Target, the chaperone modulatory protein CbpM from Pseudohalioglobus sediminis: MNAMELQVSYQELCEYDEIDEAVVLRVVEYNIAAPVTGRDVASWHFRTTDVSWIHKALRLRRDLDIDWIAVATIIDLLKQQQSLAEENRRLRQQLRRFFSE

Starting minibinder, 77 residues: SPRARLKLRVLRAGLEDAEEAARKHGASPDAQKAIRDLRSALKDKDVDGAFAALKQLNEEFDDSEVIYKTVLIVENL

Predicted complex (target, then binder):
């Protein structure tokens, strides 16, 4: 099982000092993270990538003293930036293979 | 800590990915050493040492999207 398939339960998330039920509900409400499965909070599981985004969102909120709407906007932009960087990496790899042949 | 435990789970998945890449495509002596370093660091629960080894493997297997994404996950946890 690769790292992108690993999941973290809601119970495991709440072991982190800065994460409680209210935080989890907010990050889901604002689409910062989305549960992979589960019909209610107690049964939710999250991908490790979403756990990373939850941590970054909490750091942004704390460090900038901004509301959840602003945090969600910044996270969405950061997700777009990461997606573009990954695409750039894939394109560069394709060019290397093309010129190496 | 819960963060360290999660990082170790992700890093262990990264070891599995690197071992598979080595089986499929072969591994340079540097990649083989990094795999040994990663395995040893995980046995010792040395998060920093394991992450350093995984970053080296990302350079050695630079066409592996899975290893690259694993590095990003650990870096941001």

The site ran across the target's N-terminal stretch (M1 to V8), an acidic and aromatic patch (E12, E15, Y16), a central helix (T48 to R59) and an arginine-rich helix (Q82 to R96). The binder approached it with helix 1, helix 4 and the loops flanking helix 4. All structures and binding changes here were computed by a prediction model, and none was measured. Substitutions always refer to the binder, and each mutant was built on and compared with the current lead, initially the starting design.

The first mutant, V10→F with L72→S, was predicted to be severely damaging. V10 had rested against target T48, while L72 had only grazed target Q82 and E86. The model could not place the mutant reliably, so its contacts were unknown. A phenyl ring may have been too bulky beside T48, but the loss of the leucine could also have mattered.

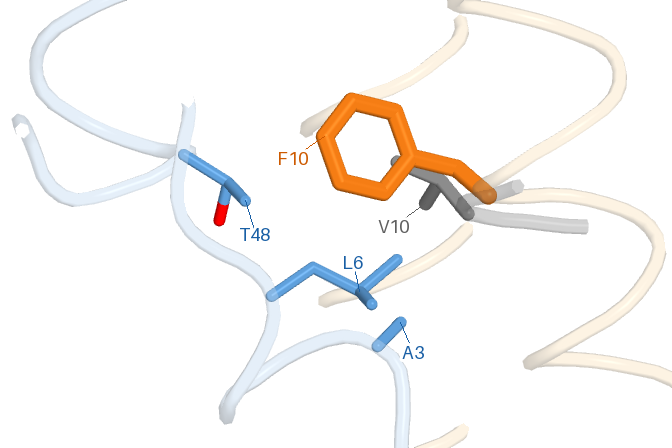
V10→F near target A3, L6 and T48, with the old side chain in gray, the new one in orange and target residues in blue. These views use one predicted model apiece and draw its polar contacts as dashes; the description keeps to bonds found in a majority of the models.

Combining R9→I, E65→Q, Y68→R and L77→M sharply reduced predicted binding, and again left no trustworthy pose. In the lead, R9 and E65 had formed salt bridges with target E12 and R90, Y68 had lain against target R89, and L77 had covered target V51 and S52. Removing complementary charges while putting an arginine near R89 plausibly hurt, though no substitution could be singled out.

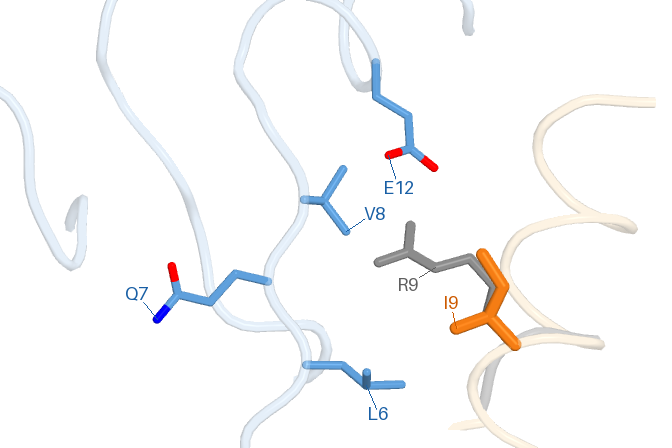
R9→I, overlaid on the earlier design's pose, with target L6, Q7, V8 and E12.

N76→D on its own was expected to enhance affinity. The asparagine, at the end of helix 4, had hardly engaged the target. The aspartate sat against target S52, formed salt bridges with K56 and R59, and hydrogen bonded to R59 through its backbone. An acid of nearly the same shape apparently suited this basic patch, and the mutant became the current lead.

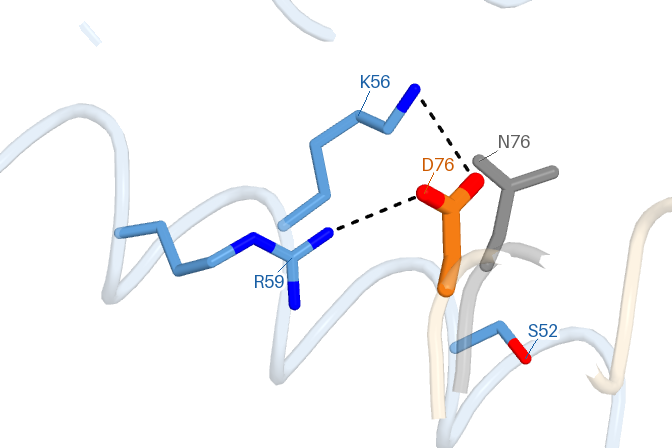
N76→D with target S52, K56 and R59.

P2→V together with N58→I was predicted to be deleterious. Valine touched target E15 and Y16 just as proline had, and position 58, in helix 3, stayed at the fringe of target R89. Binder D76 lost its backbone hydrogen bond to target R59, but the local contacts offered little explanation.

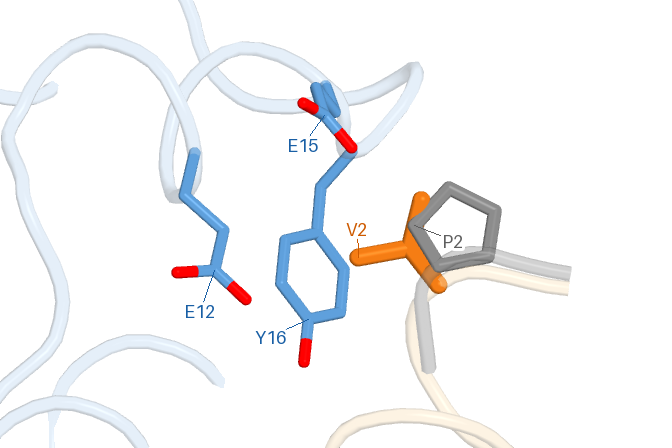
P2→V with target E12, E15 and Y16.

With S64→N and the reversion D76→N, predicted binding was reduced. Loop position 64 remained peripheral. N76 could hydrogen bond to target K56 and kept the backbone bond to R59, but the salt bridges were gone, which agreed with the earlier preference for aspartate over asparagine.

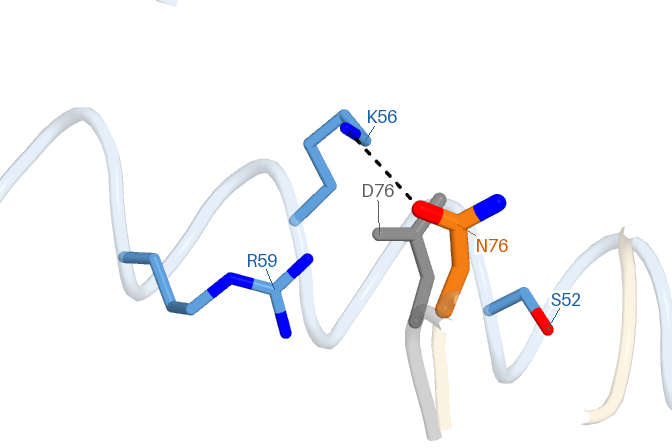
D76→N with target S52, K56 and R59.

The single substitution L77→Q was expected to reduce affinity. The C-terminal leucine had leaned on target V51 and made a backbone hydrogen bond to H55. Glutamine traded these for a hydrogen bond to target S52, while binder V10 and I73 both slipped off target T48. A polar amide seemed a poor replacement for hydrophobic packing here.

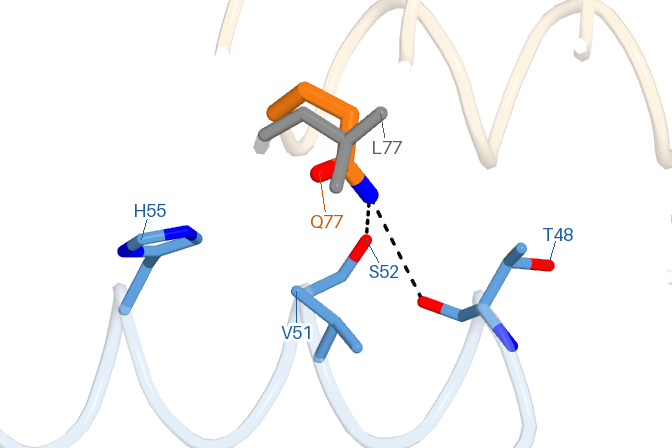
L77→Q with target T48, V51, S52 and H55.

Next came D62→E with L72→Q, a pair predicted to be damaging. Glutamate preserved the loop's backbone hydrogen bonds to target R89 and Q93 and its salt bridge with R96. Glutamine, however, gave up the leucine's contact with target Q82, and binder I73 and D76 each lost a contact too. That suggested a loosened helix 4, without clearing the glutamate of blame.

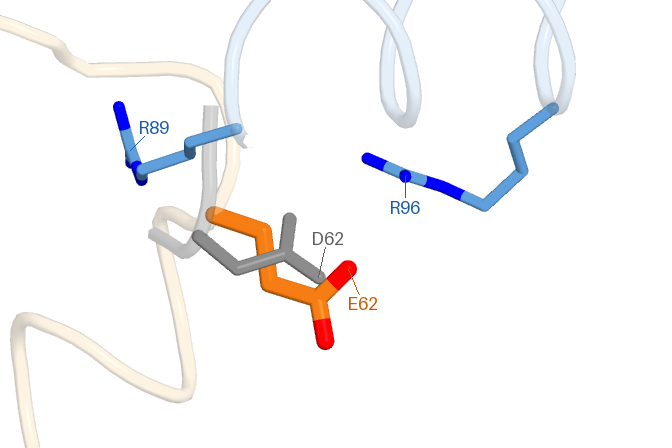
D62→E with target R89 and R96.

R3→M plus V66→N improved predicted binding. R3 had touched target Y16 and H55 but held its positive charge close to target R59; methionine kept the Y16 contact without that repulsion. N66 stayed against target M4 but left N2, and binder L6 gained contact with target Y16. Charge relief was a plausible reason, although the substitutions were not separated. Both were carried forward, even though binder D76 had lost its salt bridge to target R59.

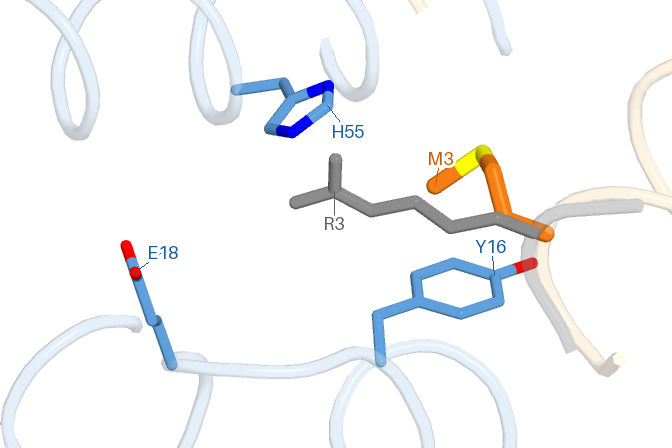
R3→M with target Y16, E18 and H55.

D62→N paired with I73→V was predicted to be deleterious. Asparagine retained the backbone hydrogen bonds but not the salt bridge to target R96. Valine, one carbon shorter than isoleucine, still reached target T49 but no longer A3 or M4. Either loss could have contributed, and new polar contacts elsewhere evidently did not compensate.

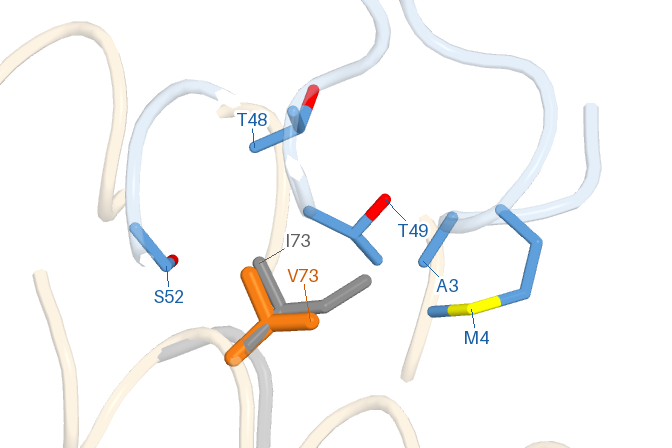
I73→V with target A3, M4, T48, T49 and S52.

The mutant carrying M3→S and D17→S was predicted to be advantageous. Neither serine did much directly: S3 largely withdrew from target Y16, and position 17 still only brushed target N2. Binder P2 gained a backbone hydrogen bond to target Y16, and binder E16 bonded to the backbone of target M1, while binder L6 and L77 shed some contacts. Helix 1 may simply have settled more favorably. This became the current lead.

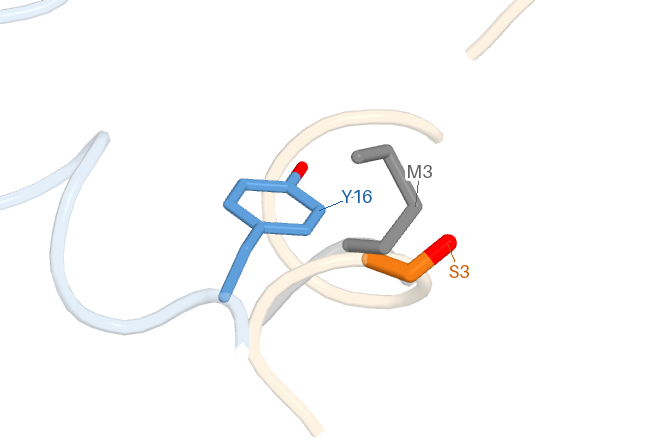
M3→S with target Y16.

D62→N, this time with L77→Y, was expected to reduce affinity greatly. Position 62 again lost its salt bridge to target R96. Tyrosine looked productive, spreading over target T48, V51, S52 and H55 and hydrogen bonding to the T48 backbone. Yet binder V10 lost target T48 and binder E65 lost its salt bridge with target R90, so the ring may have gained its contacts by displacing others.

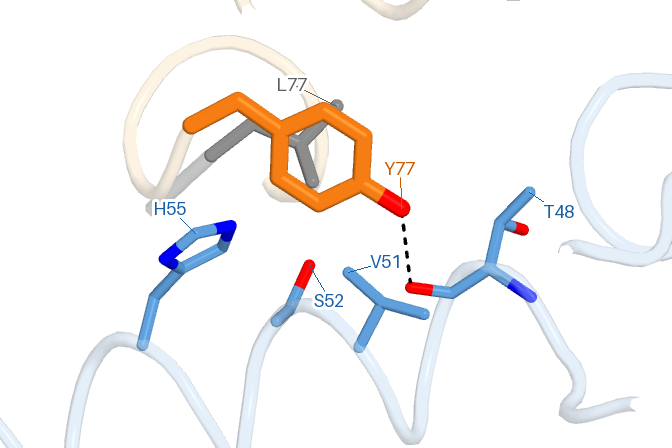
L77→Y with target T48, V51, S52 and H55.

Making P2→V, L6→Q, E65→K and K69→A together was predicted to be highly deleterious, and no dependable binding mode emerged. Binder E65 had paired with target R89 and R90, so lysine there would be expected to repel them. The other substitutions altered residues that had lain against target Y16, V8 and M4, respectively, leaving several possible causes.

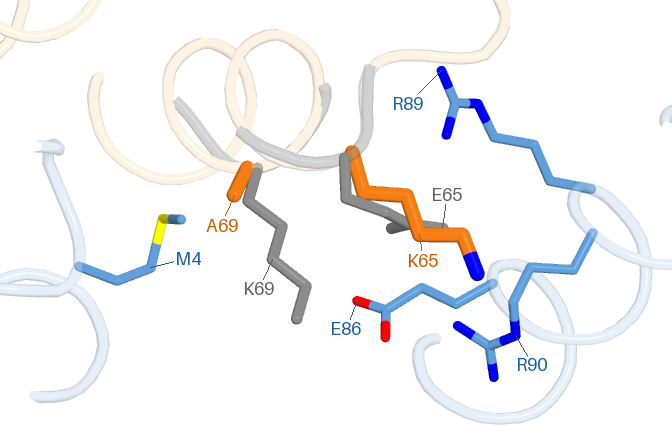
E65→K and K69→A, overlaid on the earlier design's pose, with target M4, E86, R89 and R90.

After A13→V and D76→R, predicted binding was essentially unchanged. Valine added target M1 to the alanine's contacts with N2 and A3. Arginine gave up the salt bridges to target K56 and R59, but hydrogen bonded to S52 and Q82, lay against W53 and kept the backbone bond to R59. Position 76 evidently did not have to be acidic, though the valine might have offset a cost. Neither substitution was kept.

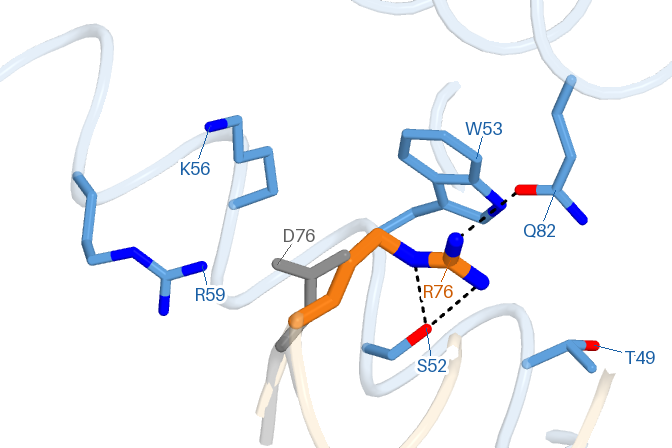
D76→R with target T49, S52, W53, K56, R59 and Q82.

L77→H alone was predicted to be strongly damaging. Histidine kept the contact with target V51 and added a hydrogen bond to S52. As in the tyrosine mutant, however, binder V10 came off target T48 and binder E65 lost target R90; binder I73 also lost its backbone bond to target S52. A polar ring at this terminus seemed to disturb the wider interface.

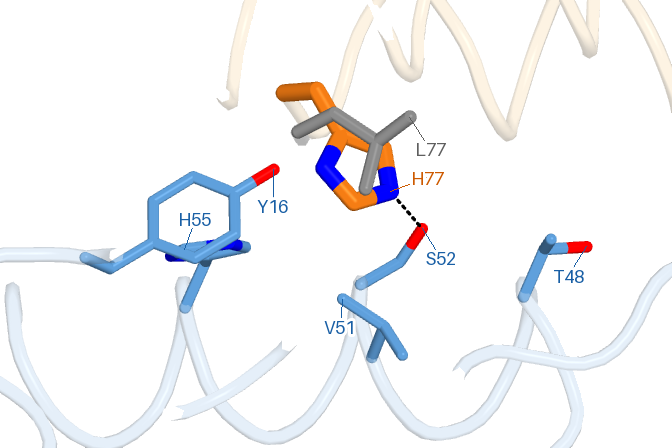
L77→H with target Y16, T48, V51, S52 and H55.

The combination of L6→I, E16→I, E65→D and L77→N brought a large reduction in predicted binding. The original residues had engaged target V8, M1, the R89/R90 pair and V51, respectively. With the mutant's placement uncertain, I could only infer a cause, but a polar residue at 77 fitted the earlier pattern, and aspartate at 65 had less reach toward the arginines.

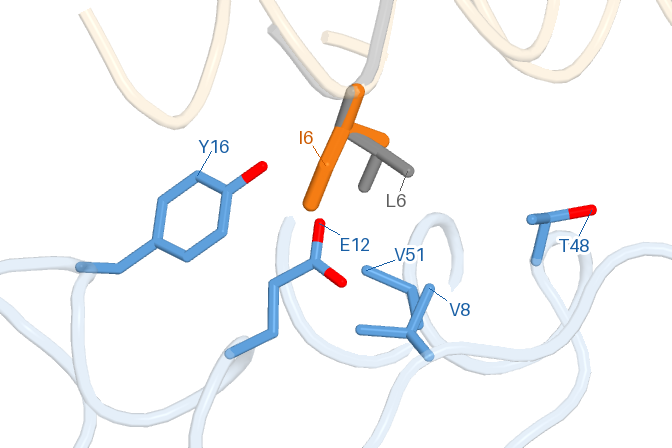
L6→I, overlaid on the earlier design's pose, with target V8, E12, Y16, T48 and V51.

R9→M with E16→D was expected to reduce affinity. R9 had both paired with target E12 and hydrogen bonded to the backbone of target Q7, whereas methionine offered only a nonpolar contact with target L6. The shorter D16 lost the hydrogen bond to target M1, and binder E65 again lost target R90. The missing guanidinium was a likely contributor, though it was not tested alone.

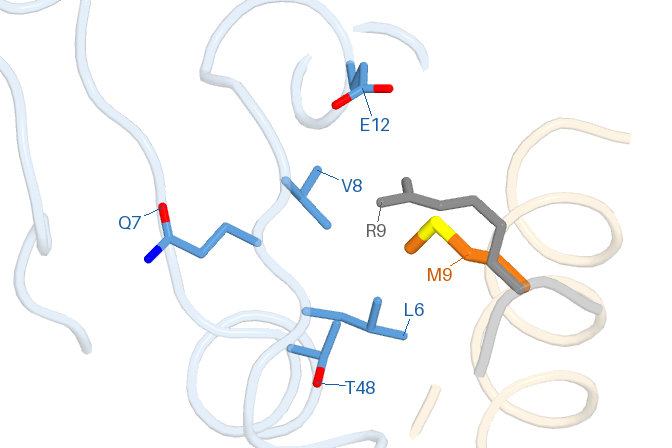
R9→M with target L6, Q7, V8, E12 and T48.

When D62→S was combined with K69→R, predicted binding was reduced. Serine kept the loop's backbone bonds, and neighboring binder D63 took over the salt bridge to target R96. R69 stayed on target M4 and paired with E86, but binder E65 lost target R90. The new ion pairs apparently did not make up for the original arrangement.

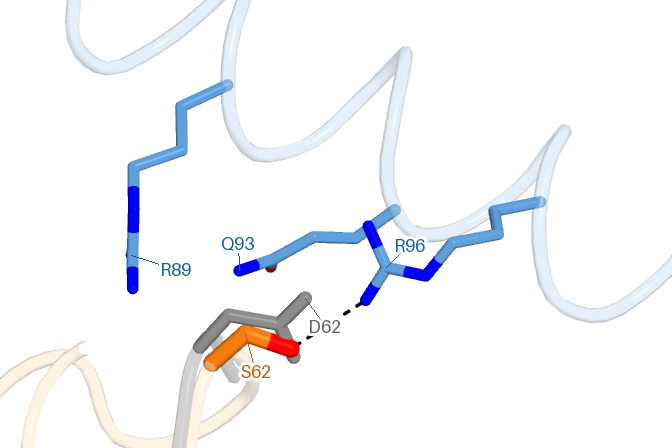
D62→S with target R89, Q93 and R96.

L6→F, E16→L, Y68→F and L77→R were together predicted to be very damaging, leaving the binder without a credible position on the target. Phenylalanine added bulk where binder L6 had met target V8, and arginine put a charge where L77 had met target V51. Binder E16 could no longer hydrogen bond through its side chain, and the ring by target E86 and R89 lost its hydroxyl. Their separate effects could not be resolved.

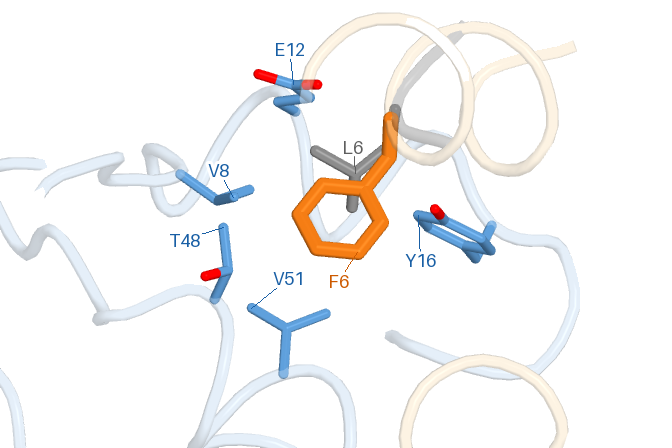
L6→F, overlaid on the earlier design's pose, with target V8, E12, Y16, T48 and V51.

The mutant with E16→R, D63→S, Y68→W and D76→G was predicted to be beneficial and became the current lead. Tryptophan extended the tyrosine's contact with target E86 and R89 to A85, perhaps because its larger face covered more of that helix. Glycine gave up the salt bridges but kept the backbone hydrogen bond to target R59, and binder L77 regained target S52. R16 lost the bond to target M1, and S63 stayed peripheral. The tryptophan was an appealing explanation, but no mutant isolated it.

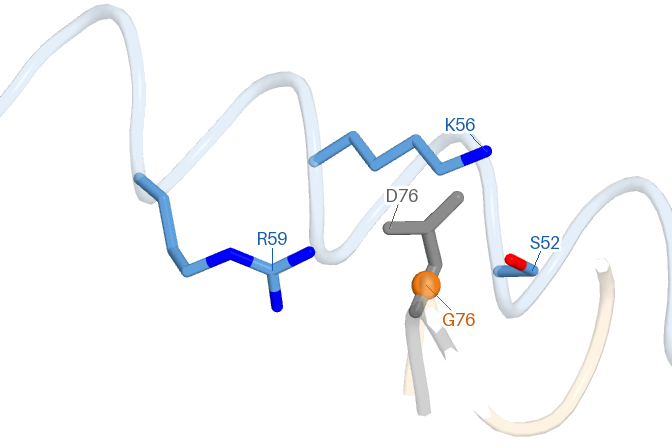
D76→G with target S52, K56 and R59.

That last lead was the best design overall, with a confidently modelled interface and predicted binding far better than the start. It differed by R3→S, E16→R, D17→S, D63→S, V66→N, Y68→W and D76→G.

Final sequence: SPSARLKLRVLRAGLRSAEEAARKHGASPDAQKAIRDLRSALKDKDVDGAFAALKQLNEEFDSSENIWKTVLIVEGL

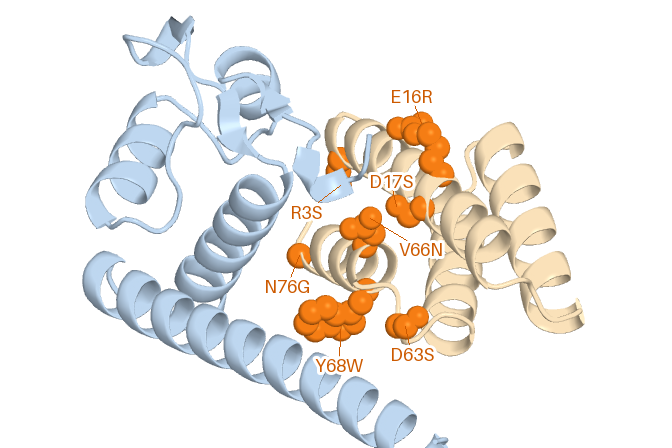
The final complex, with the target in pale blue, the binder in pale orange and side chains that differ from the start as orange spheres.

Taken together, the predictions favored an aliphatic center on the binder: L6 against target V8, V10 against T48, I73 bridging A3, M4 and T49, and L77 against V51. The evidence was most direct at 77, where glutamine and histidine each lowered predicted binding on their own. Around that center, the favored designs kept complementary charges, with binder R5 facing target E15, R9 facing E12, D62 facing R96 and E65 facing R90. They also had a large aromatic at 68 against target R89 and a leucine at 72 near Q82. Position 76 was permissive: aspartate beat asparagine, but arginine and glycine also worked in combinations that kept the backbone bond to target R59.

The predictions argued against polar or aromatic replacements at 77 and, less directly, against extra bulk at 6 or 10, a smaller residue at 73, a positive charge at 3 and loss of the charges at 9, 62 and 65. They also gave little reason to value a new local contact that came at the expense of the established ones.